The target is a nucleotide-binding universal stress UspA family protein from Actinomycetes.

Target sequence: MDTGPVVVGVDGGPDSRRALIWAADYARTVDAPLIALTAFDVAPVFGPYAMSGAESPKKLEEQARQVLADTVRDTLGPDAVVQQLVMRGHPAESIVAASRDARLVVVGSRGRGGFAGMLLGSVSQHVVPHAHCPVVVLPRRDAD

Starting nanobody, numbered sequentially along the chain: EVQLVESGGGLVQAGGSLRLSCVASGITLSNHEHAWYRQPPGNERDWVATILRKITNYADSVKGRFTVSRDNAKNTLYLQMNSLEPEDTATYYCWDQESKIWGQGTLVTVSS

This is the structural model for those sequences.
């Protein structure tokens, strides 16, 4: 029996926003909690949380929380019932860890940037074979 | 009134163990992000561990030695600390992310 939450990975990019919308719809349909998860890493990390100069772990966490909160509000509205979780570590590993409690994990096909022919980014490529629950990967829409 | 009250701190020899508790009142701990932080003497508060539901996350310096957990029936957050080292000496605080409330702290002193 699957009674865990729906977990969606969020990095603030358009693919993760579409993943968030899909996950919210699915969680509502099956009456499950929704967790929006983002991660930051103090080691060299590319993306919206990448260190610029001597950013402290506290500052990086605050930035990640801001991106997550803004993405949830901008995507689902201010009244959305979404549990928000910020993890310290690599995004893919954090999502895999969360999959142990989840009924379903939802990720975008690619993070920030990319090109039309790329089917999976590094996060989804790691999550799919290692997750402890089913994974939904939302493909990029070229018209979006 | 929302309150978080830590307990279980004390003096322990290196290699020893302690279990900290954080009892909440005025809020329900279930399904919210909670964390343990610590403040070494003369330093800023450092993150130790986070829990949401059964999902946990640990600072590298405590991985394998510390375990965070929650008992929803007792509205209590726990931090099990094993293989304690002198550098773990600090005041330990629990934190509720939703209400933005700190506990009063509990002092842990690890002697060599």
């Amino acid at each position: 029996m699957d009674t865990g939450p729906v977990v969606v990975g969020v990095d603030g990019g358009p693919d993760s926003r579409r993943a968030l919308i899909w996950a919210a719809d699915y969680a509502r349909t099956v009456d499950a909690p929704l967790i929006a998860l983002t991660a930051f890493d103090v080691a060299p990390v590319f993306g919206p949380y990448a260190m610029s100069g001597a950013e402290s772990p506290k500052k990086l966490e605050e930035q990640a929380r801001q991106v997550l909160a803004d993405t949830v509000r901008d995507t689902l509205g201010p009244d959305a019932v979404v549990q928000q979780l910020v993890m310290r570590g690599h995004p893919a590993e954090s999502i895999v860890a969360a999959s142990r409690d989840a009924r379903l994990v939802v990720v975008g096909s690619r993070g920030r940037g990319g090109f039309a022919g790329m089917l999976l980014g590094s996060v989804s490529q790691h999550v799919v074979p290692h997750a402890h629950c089913p994974v939904v990967v939302l493909p990029r829409r070229d018209a979006d | 009134e929302v309150q978080l009250v830590e307990s279980g701190g004390g003096l322990v020899q290196a290699g020893g163990s302690l279990r900290l508790s954080c009892v909440a009142s005025g809020i329900t701990l279930s399904n919210h992000e909670h964390a343990w932080y610590r403040q070494p003497p003369g330093n800023e508060r450092d993150w130790v561990a986070t829990i949401l539901r059964k999902i946990t996350n640990y600072a590298d310096s405590v991985k394998g030695r510390f375990t965070v957990s929650r008992d929803n029936a007792k509205n209590t957050l726990y931090l099990q600390m094993n293989s304690l080292e002198p550098e773990d000496t600090a005041t330990y605080y629990c934190w509720d992310q939703e209400s933005k409330i700190w506990g009063q702290g509990t002092l842990v002193t690890v002697s060599s």

All structures and effects of replacements described here are computed predictions, not measurements.

The first mutant changes binder arginine 53 to glutamine, asparagine 57 to glutamine and serine 99 to alanine, and is predicted to bind about as well as the starting design. In CDR2, position 53 trades a salt bridge with target Asp101 for a hydrogen bond to target Gln83, while Gln57 keeps the bond to the backbone of target Arg88. Ala99 makes no lasting contact. Gains and losses may cancel, and the starting design stays.

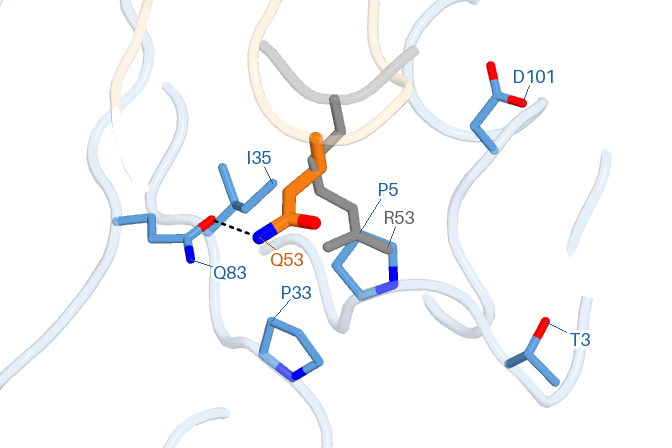
Arginine 53 to glutamine, with the old side chain gray, the new one orange, and target residues including Ile35, Gln83 and Asp101 blue. The close-ups each come from a single predicted structure, whose polar contacts are dashed; the text follows the consensus of the predictions, so the two can differ.

Changing serine 30 to lysine leaves expected affinity about the same. Neither side chain at this CDR1 position engages the target consistently, and the replacement is not kept.

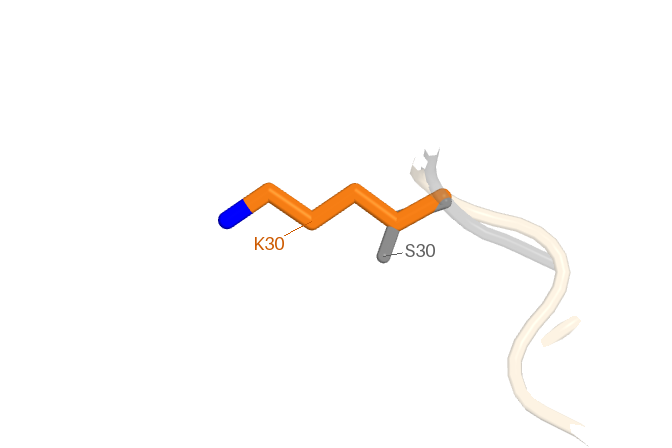
Serine 30 to lysine, with no target residue near enough to draw.

A mutant combining threonine 50 to valine, arginine 53 to isoleucine and lysine 54 to asparagine underperforms the starting design in silico. Ile53 rests against target Pro33 and Ile35 but cannot form the salt bridge to target Asp101, whose backbone now bonds to Asn54. Val50, like threonine, only grazes target Leu85. Removing positive charge beside the aspartate may explain the decline, though no replacement is isolated.

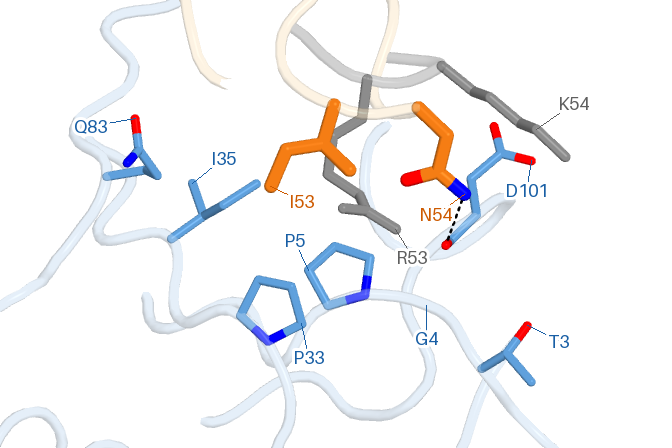
Arginine 53 to isoleucine and lysine 54 to asparagine, with target Pro33, Ile35 and Asp101.

Together, arginine 53 to valine, isoleucine 55 to phenylalanine and threonine 56 to isoleucine are expected to reduce affinity sharply. The mutant cannot be placed reliably on the target, so its contacts are unknown. In the starting design, Ile55 fits against target Leu85, Met87 and Ala98, a hydrophobic patch where an aromatic ring may be too bulky.

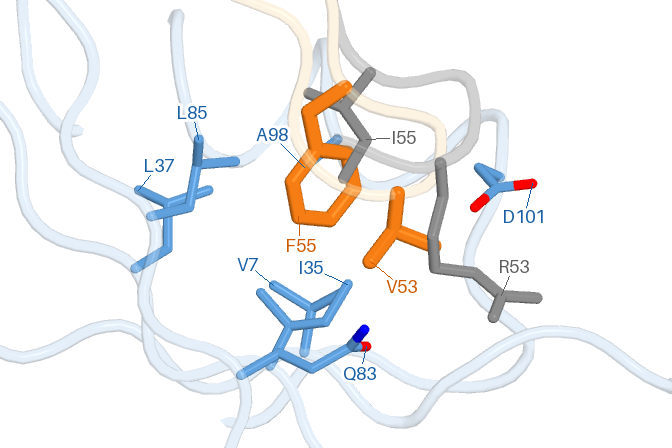
Isoleucine 55 to phenylalanine and arginine 53 to valine, overlaid on the earlier pose with target Ile35, Leu85 and Ala98.

With arginine 53 to isoleucine, isoleucine 55 to methionine and glutamine 97 to glutamate, the nanobody is predicted to bind far worse than the starting design. No dependable complex emerges. Gln97 originally lies against target Arg65, so glutamate might seem complementary, but any benefit fails to rescue a mutant that also reshapes the hydrophobic contact at position 55.

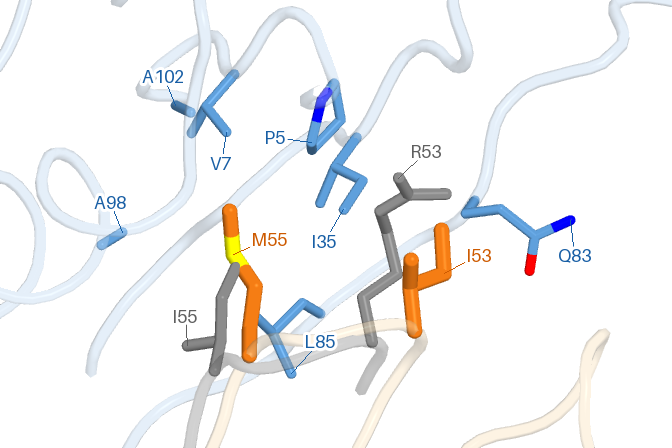
Isoleucine 55 to methionine and arginine 53 to isoleucine, with target Pro5, Ile35, Leu85 and Ala98.

The replacement of glutamate 98 to asparagine is expected to enhance affinity, and this mutant becomes the best design so far. Neither residue at this CDR3 position holds a steady contact with the target, so the contacts do not explain the gain. Removing a negative charge could have an indirect effect.

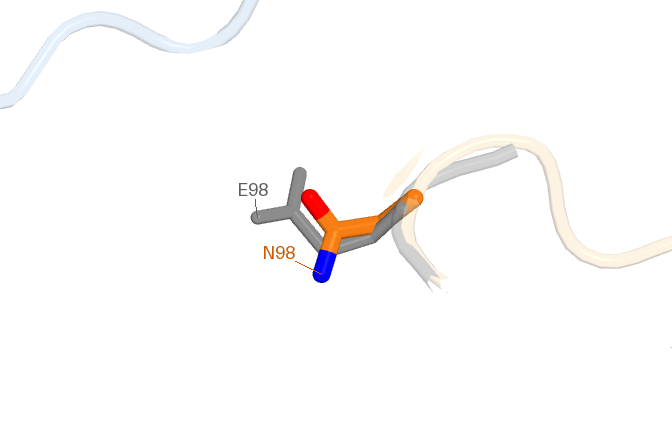
Glutamate 98 to asparagine, with no target residue within drawing range.

Added to Asn98, histidine 34 to threonine, arginine 53 to glutamine and serine 99 to alanine give a mutant that outperforms the best design so far in silico. All three are carried forward. In the preceding design, Arg53 lies against target Pro5, Pro33 and Ile35; Gln53 keeps the Ile35 contact and hydrogen bonds to target Gln83. Binder Asn31 also settles against Gln83, while Ile55 loses touch with target Met87. Thr34 and Ala99 have no stable partner on the target. The new hydrogen bond may help, but Gln53 and Ala99 brought no net gain in the first mutant, so credit belongs to the combination.

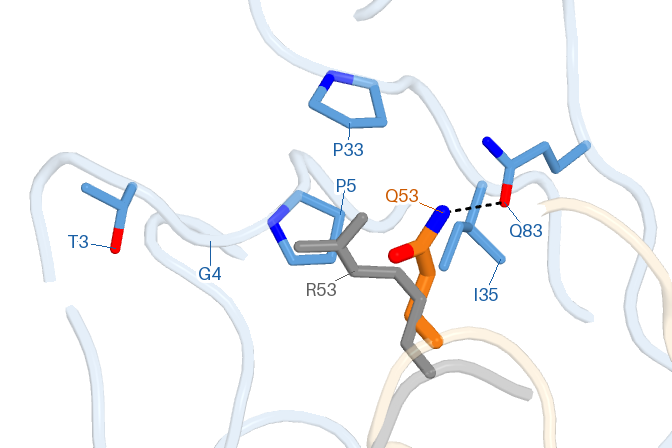
Arginine 53 to glutamine, with target Pro5, Pro33, Ile35 and Gln83.

The next mutant carries glutamine 53 to histidine, lysine 54 to glutamate and asparagine 57 to glutamate, and is predicted to bind much worse than the new best design. Its position on the target is uncertain. Glu54 would put a negative charge where lysine meets target Asp101, and the other replacements may disturb the hydrogen bonds to target Gln83 and Arg88.

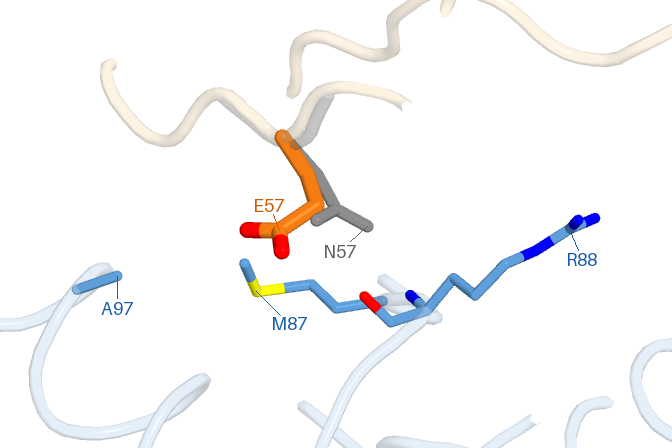
Asparagine 57 to glutamate, overlaid on the earlier pose with target Met87, Arg88 and Ala97.

On its own, lysine 54 to tyrosine is expected to reduce affinity. Tyrosine still lies against target Asp101, and binder Gln53 gains packing with target Gln83, so lost contact is not the evident cause. A flexible, positively charged side chain probably suits the aspartate better than a neutral ring does.

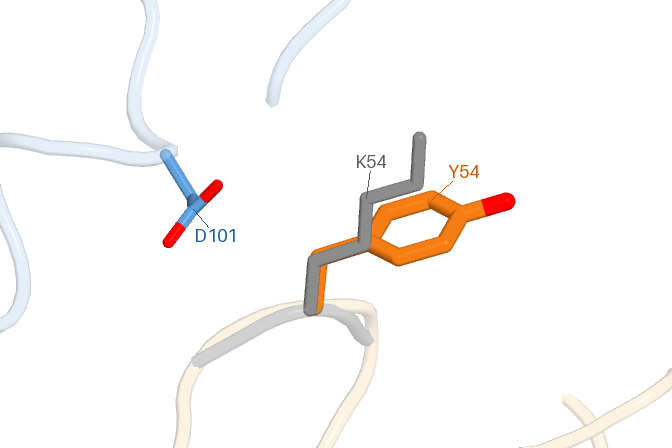
Lysine 54 to tyrosine, with target Asp101.

Changing asparagine 57 to aspartate yields a mutant that underperforms in silico. Asp57 preserves both the packing against target Met87 and the hydrogen bond to the backbone of target Arg88. Elsewhere, binder Glu33 is no longer close to the like-charged target Glu61, but loses its bond to the backbone of target Val86. That loss, or the cost of placing a charge against methionine, may account for the result.

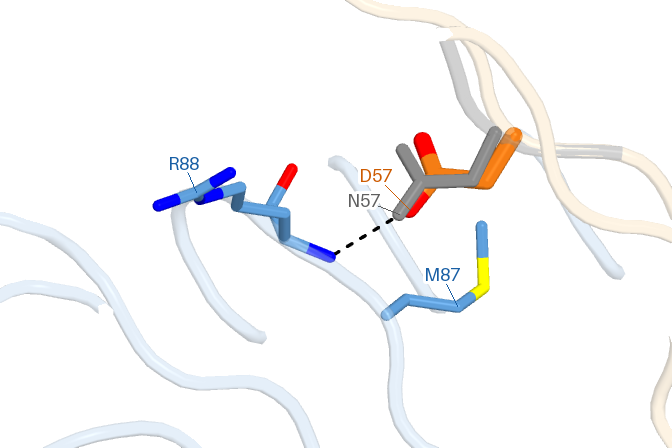
Asparagine 57 to aspartate, with target Met87 and Arg88.

Combining glutamate 33 to methionine, threonine 50 to isoleucine and isoleucine 55 to valine is expected to reduce affinity greatly, and leaves no trustworthy pose. In the best design so far, Glu33 forms a salt bridge with target Arg65, touches target Leu85 and bonds to the Val86 backbone. Methionine cannot reproduce those polar interactions, and the smaller Val55 may fill its patch less well. Their separate effects remain unknown.

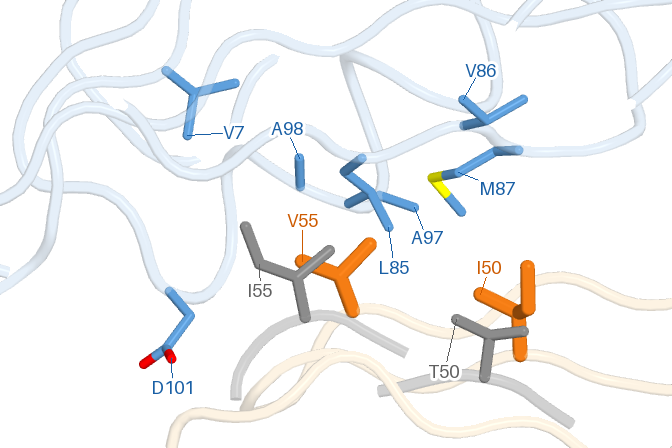
Isoleucine 55 to valine and threonine 50 to isoleucine, with target Leu85, Val86, Met87 and Ala98.

The mutant with asparagine 31 to serine performs on a par with the best design so far in silico. Serine touches target Gln83 as asparagine does, suggesting that either small polar residue serves here. Asn31 is retained.

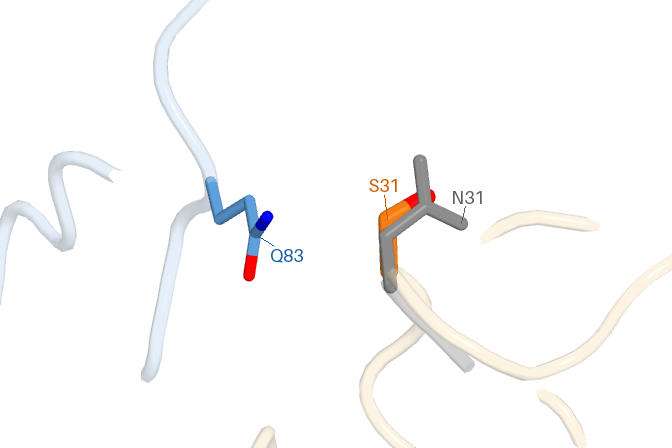
Asparagine 31 to serine, with target Gln83.

Asparagine 31 to glutamine, leucine 52 to serine and lysine 54 to tyrosine together make a mutant predicted to bind far worse, with no well-defined placement. Leu52 normally nestles among target Ile35, Gln83 and Leu85, a strand surface that a small polar serine would cover poorly. The decline exceeds that of Tyr54 alone, which suggests that at least one of the other replacements adds to it.

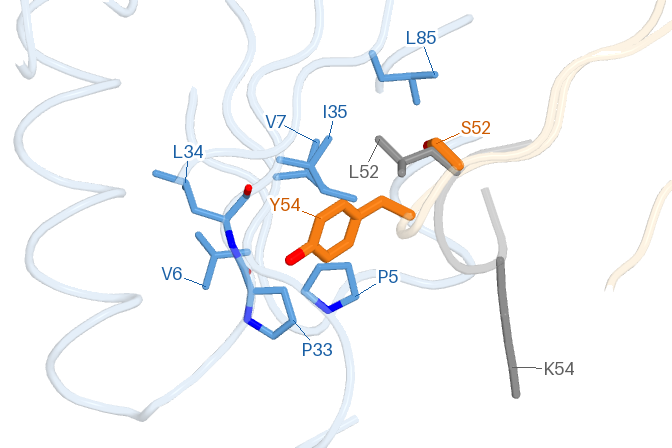
Lysine 54 to tyrosine and leucine 52 to serine, overlaid on the earlier pose with target Pro5, Ile35 and Leu85.

A mutant with glutamine 53 to glutamate, lysine 54 to proline and asparagine 57 to arginine underperforms by a wide margin in silico. Its modelled complex is too uncertain for contacts to be read. Proline removes the positive charge beside target Asp101 and may distort CDR2, while Arg57 would bring a long cationic side chain near target Arg88.

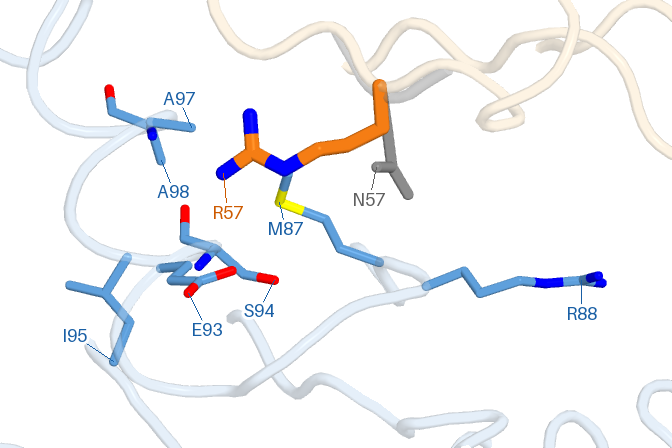
Asparagine 57 to arginine, overlaid on the earlier pose with target Met87, Arg88 and Glu93.

Changing threonine 50 to tryptophan, leucine 52 to methionine and isoleucine 55 to arginine is predicted to make binding much worse, and no reliable arrangement is found. The original residues all lie around target Leu85. Tryptophan may crowd that area, and arginine would introduce charge into the nonpolar patch occupied by Ile55.

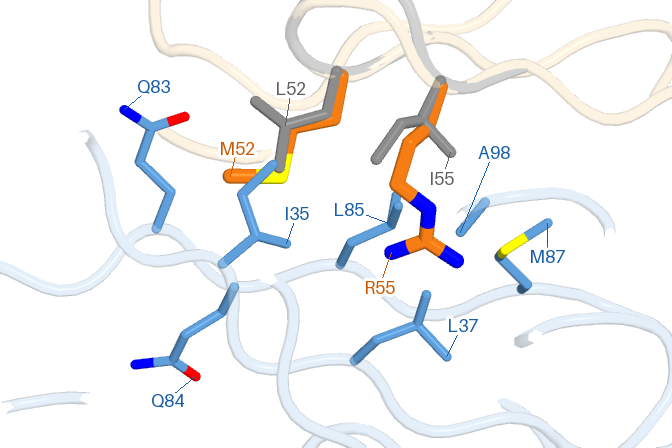
Isoleucine 55 to arginine and leucine 52 to methionine, overlaid on the earlier pose with target Ile35, Leu85, Met87 and Ala98.

The best design overall carries histidine 34 to threonine, arginine 53 to glutamine, glutamate 98 to asparagine and serine 99 to alanine. It is predicted to bind far better than the starting nanobody, with a confidently modelled interface.

Final sequence: EVQLVESGGGLVQAGGSLRLSCVASGITLSNHETAWYRQPPGNERDWVATILQKITNYADSVKGRFTVSRDNAKNTLYLQMNSLEPEDTATYYCWDQNAKIWGQGTLVTVSS

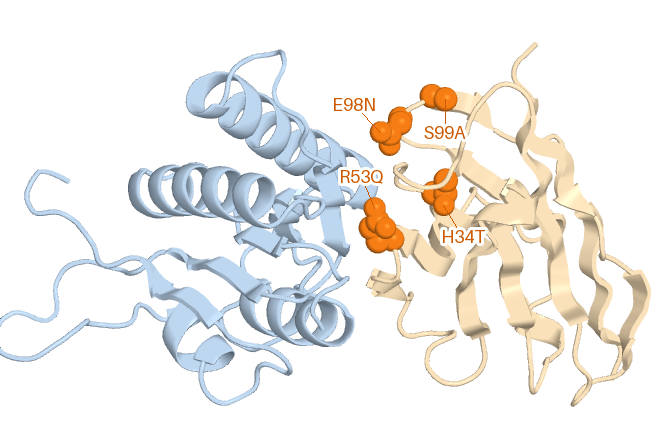
The whole final complex, with the target pale blue, the binder pale orange and side chains that differ from the start as orange spheres.

Against this target, the predictions favor a binder whose CDR2 covers the strand surface around target Ile35 and Leu85 with branched aliphatic side chains, here Leu52 and Ile55. Polar binder residues surround them: Gln53 bonds to target Gln83, positive Lys54 meets target Asp101, and a neutral amide at position 57 reaches target Met87 and the Arg88 backbone. Outside CDR2, acidic Glu33 pairs with target Arg65, Gln97 rests against the same arginine, framework Trp47 lies against target Arg88, and a small polar residue at position 31 touches Gln83. Asparagine is favored over glutamate at position 98, despite having no steady contact.

The predictions disfavor tyrosine at position 54 and aspartate at position 57, each tested alone. They also argue against replacing Glu33, Leu52 or Ile55, although those large declines all come from mutants with several replacements at once.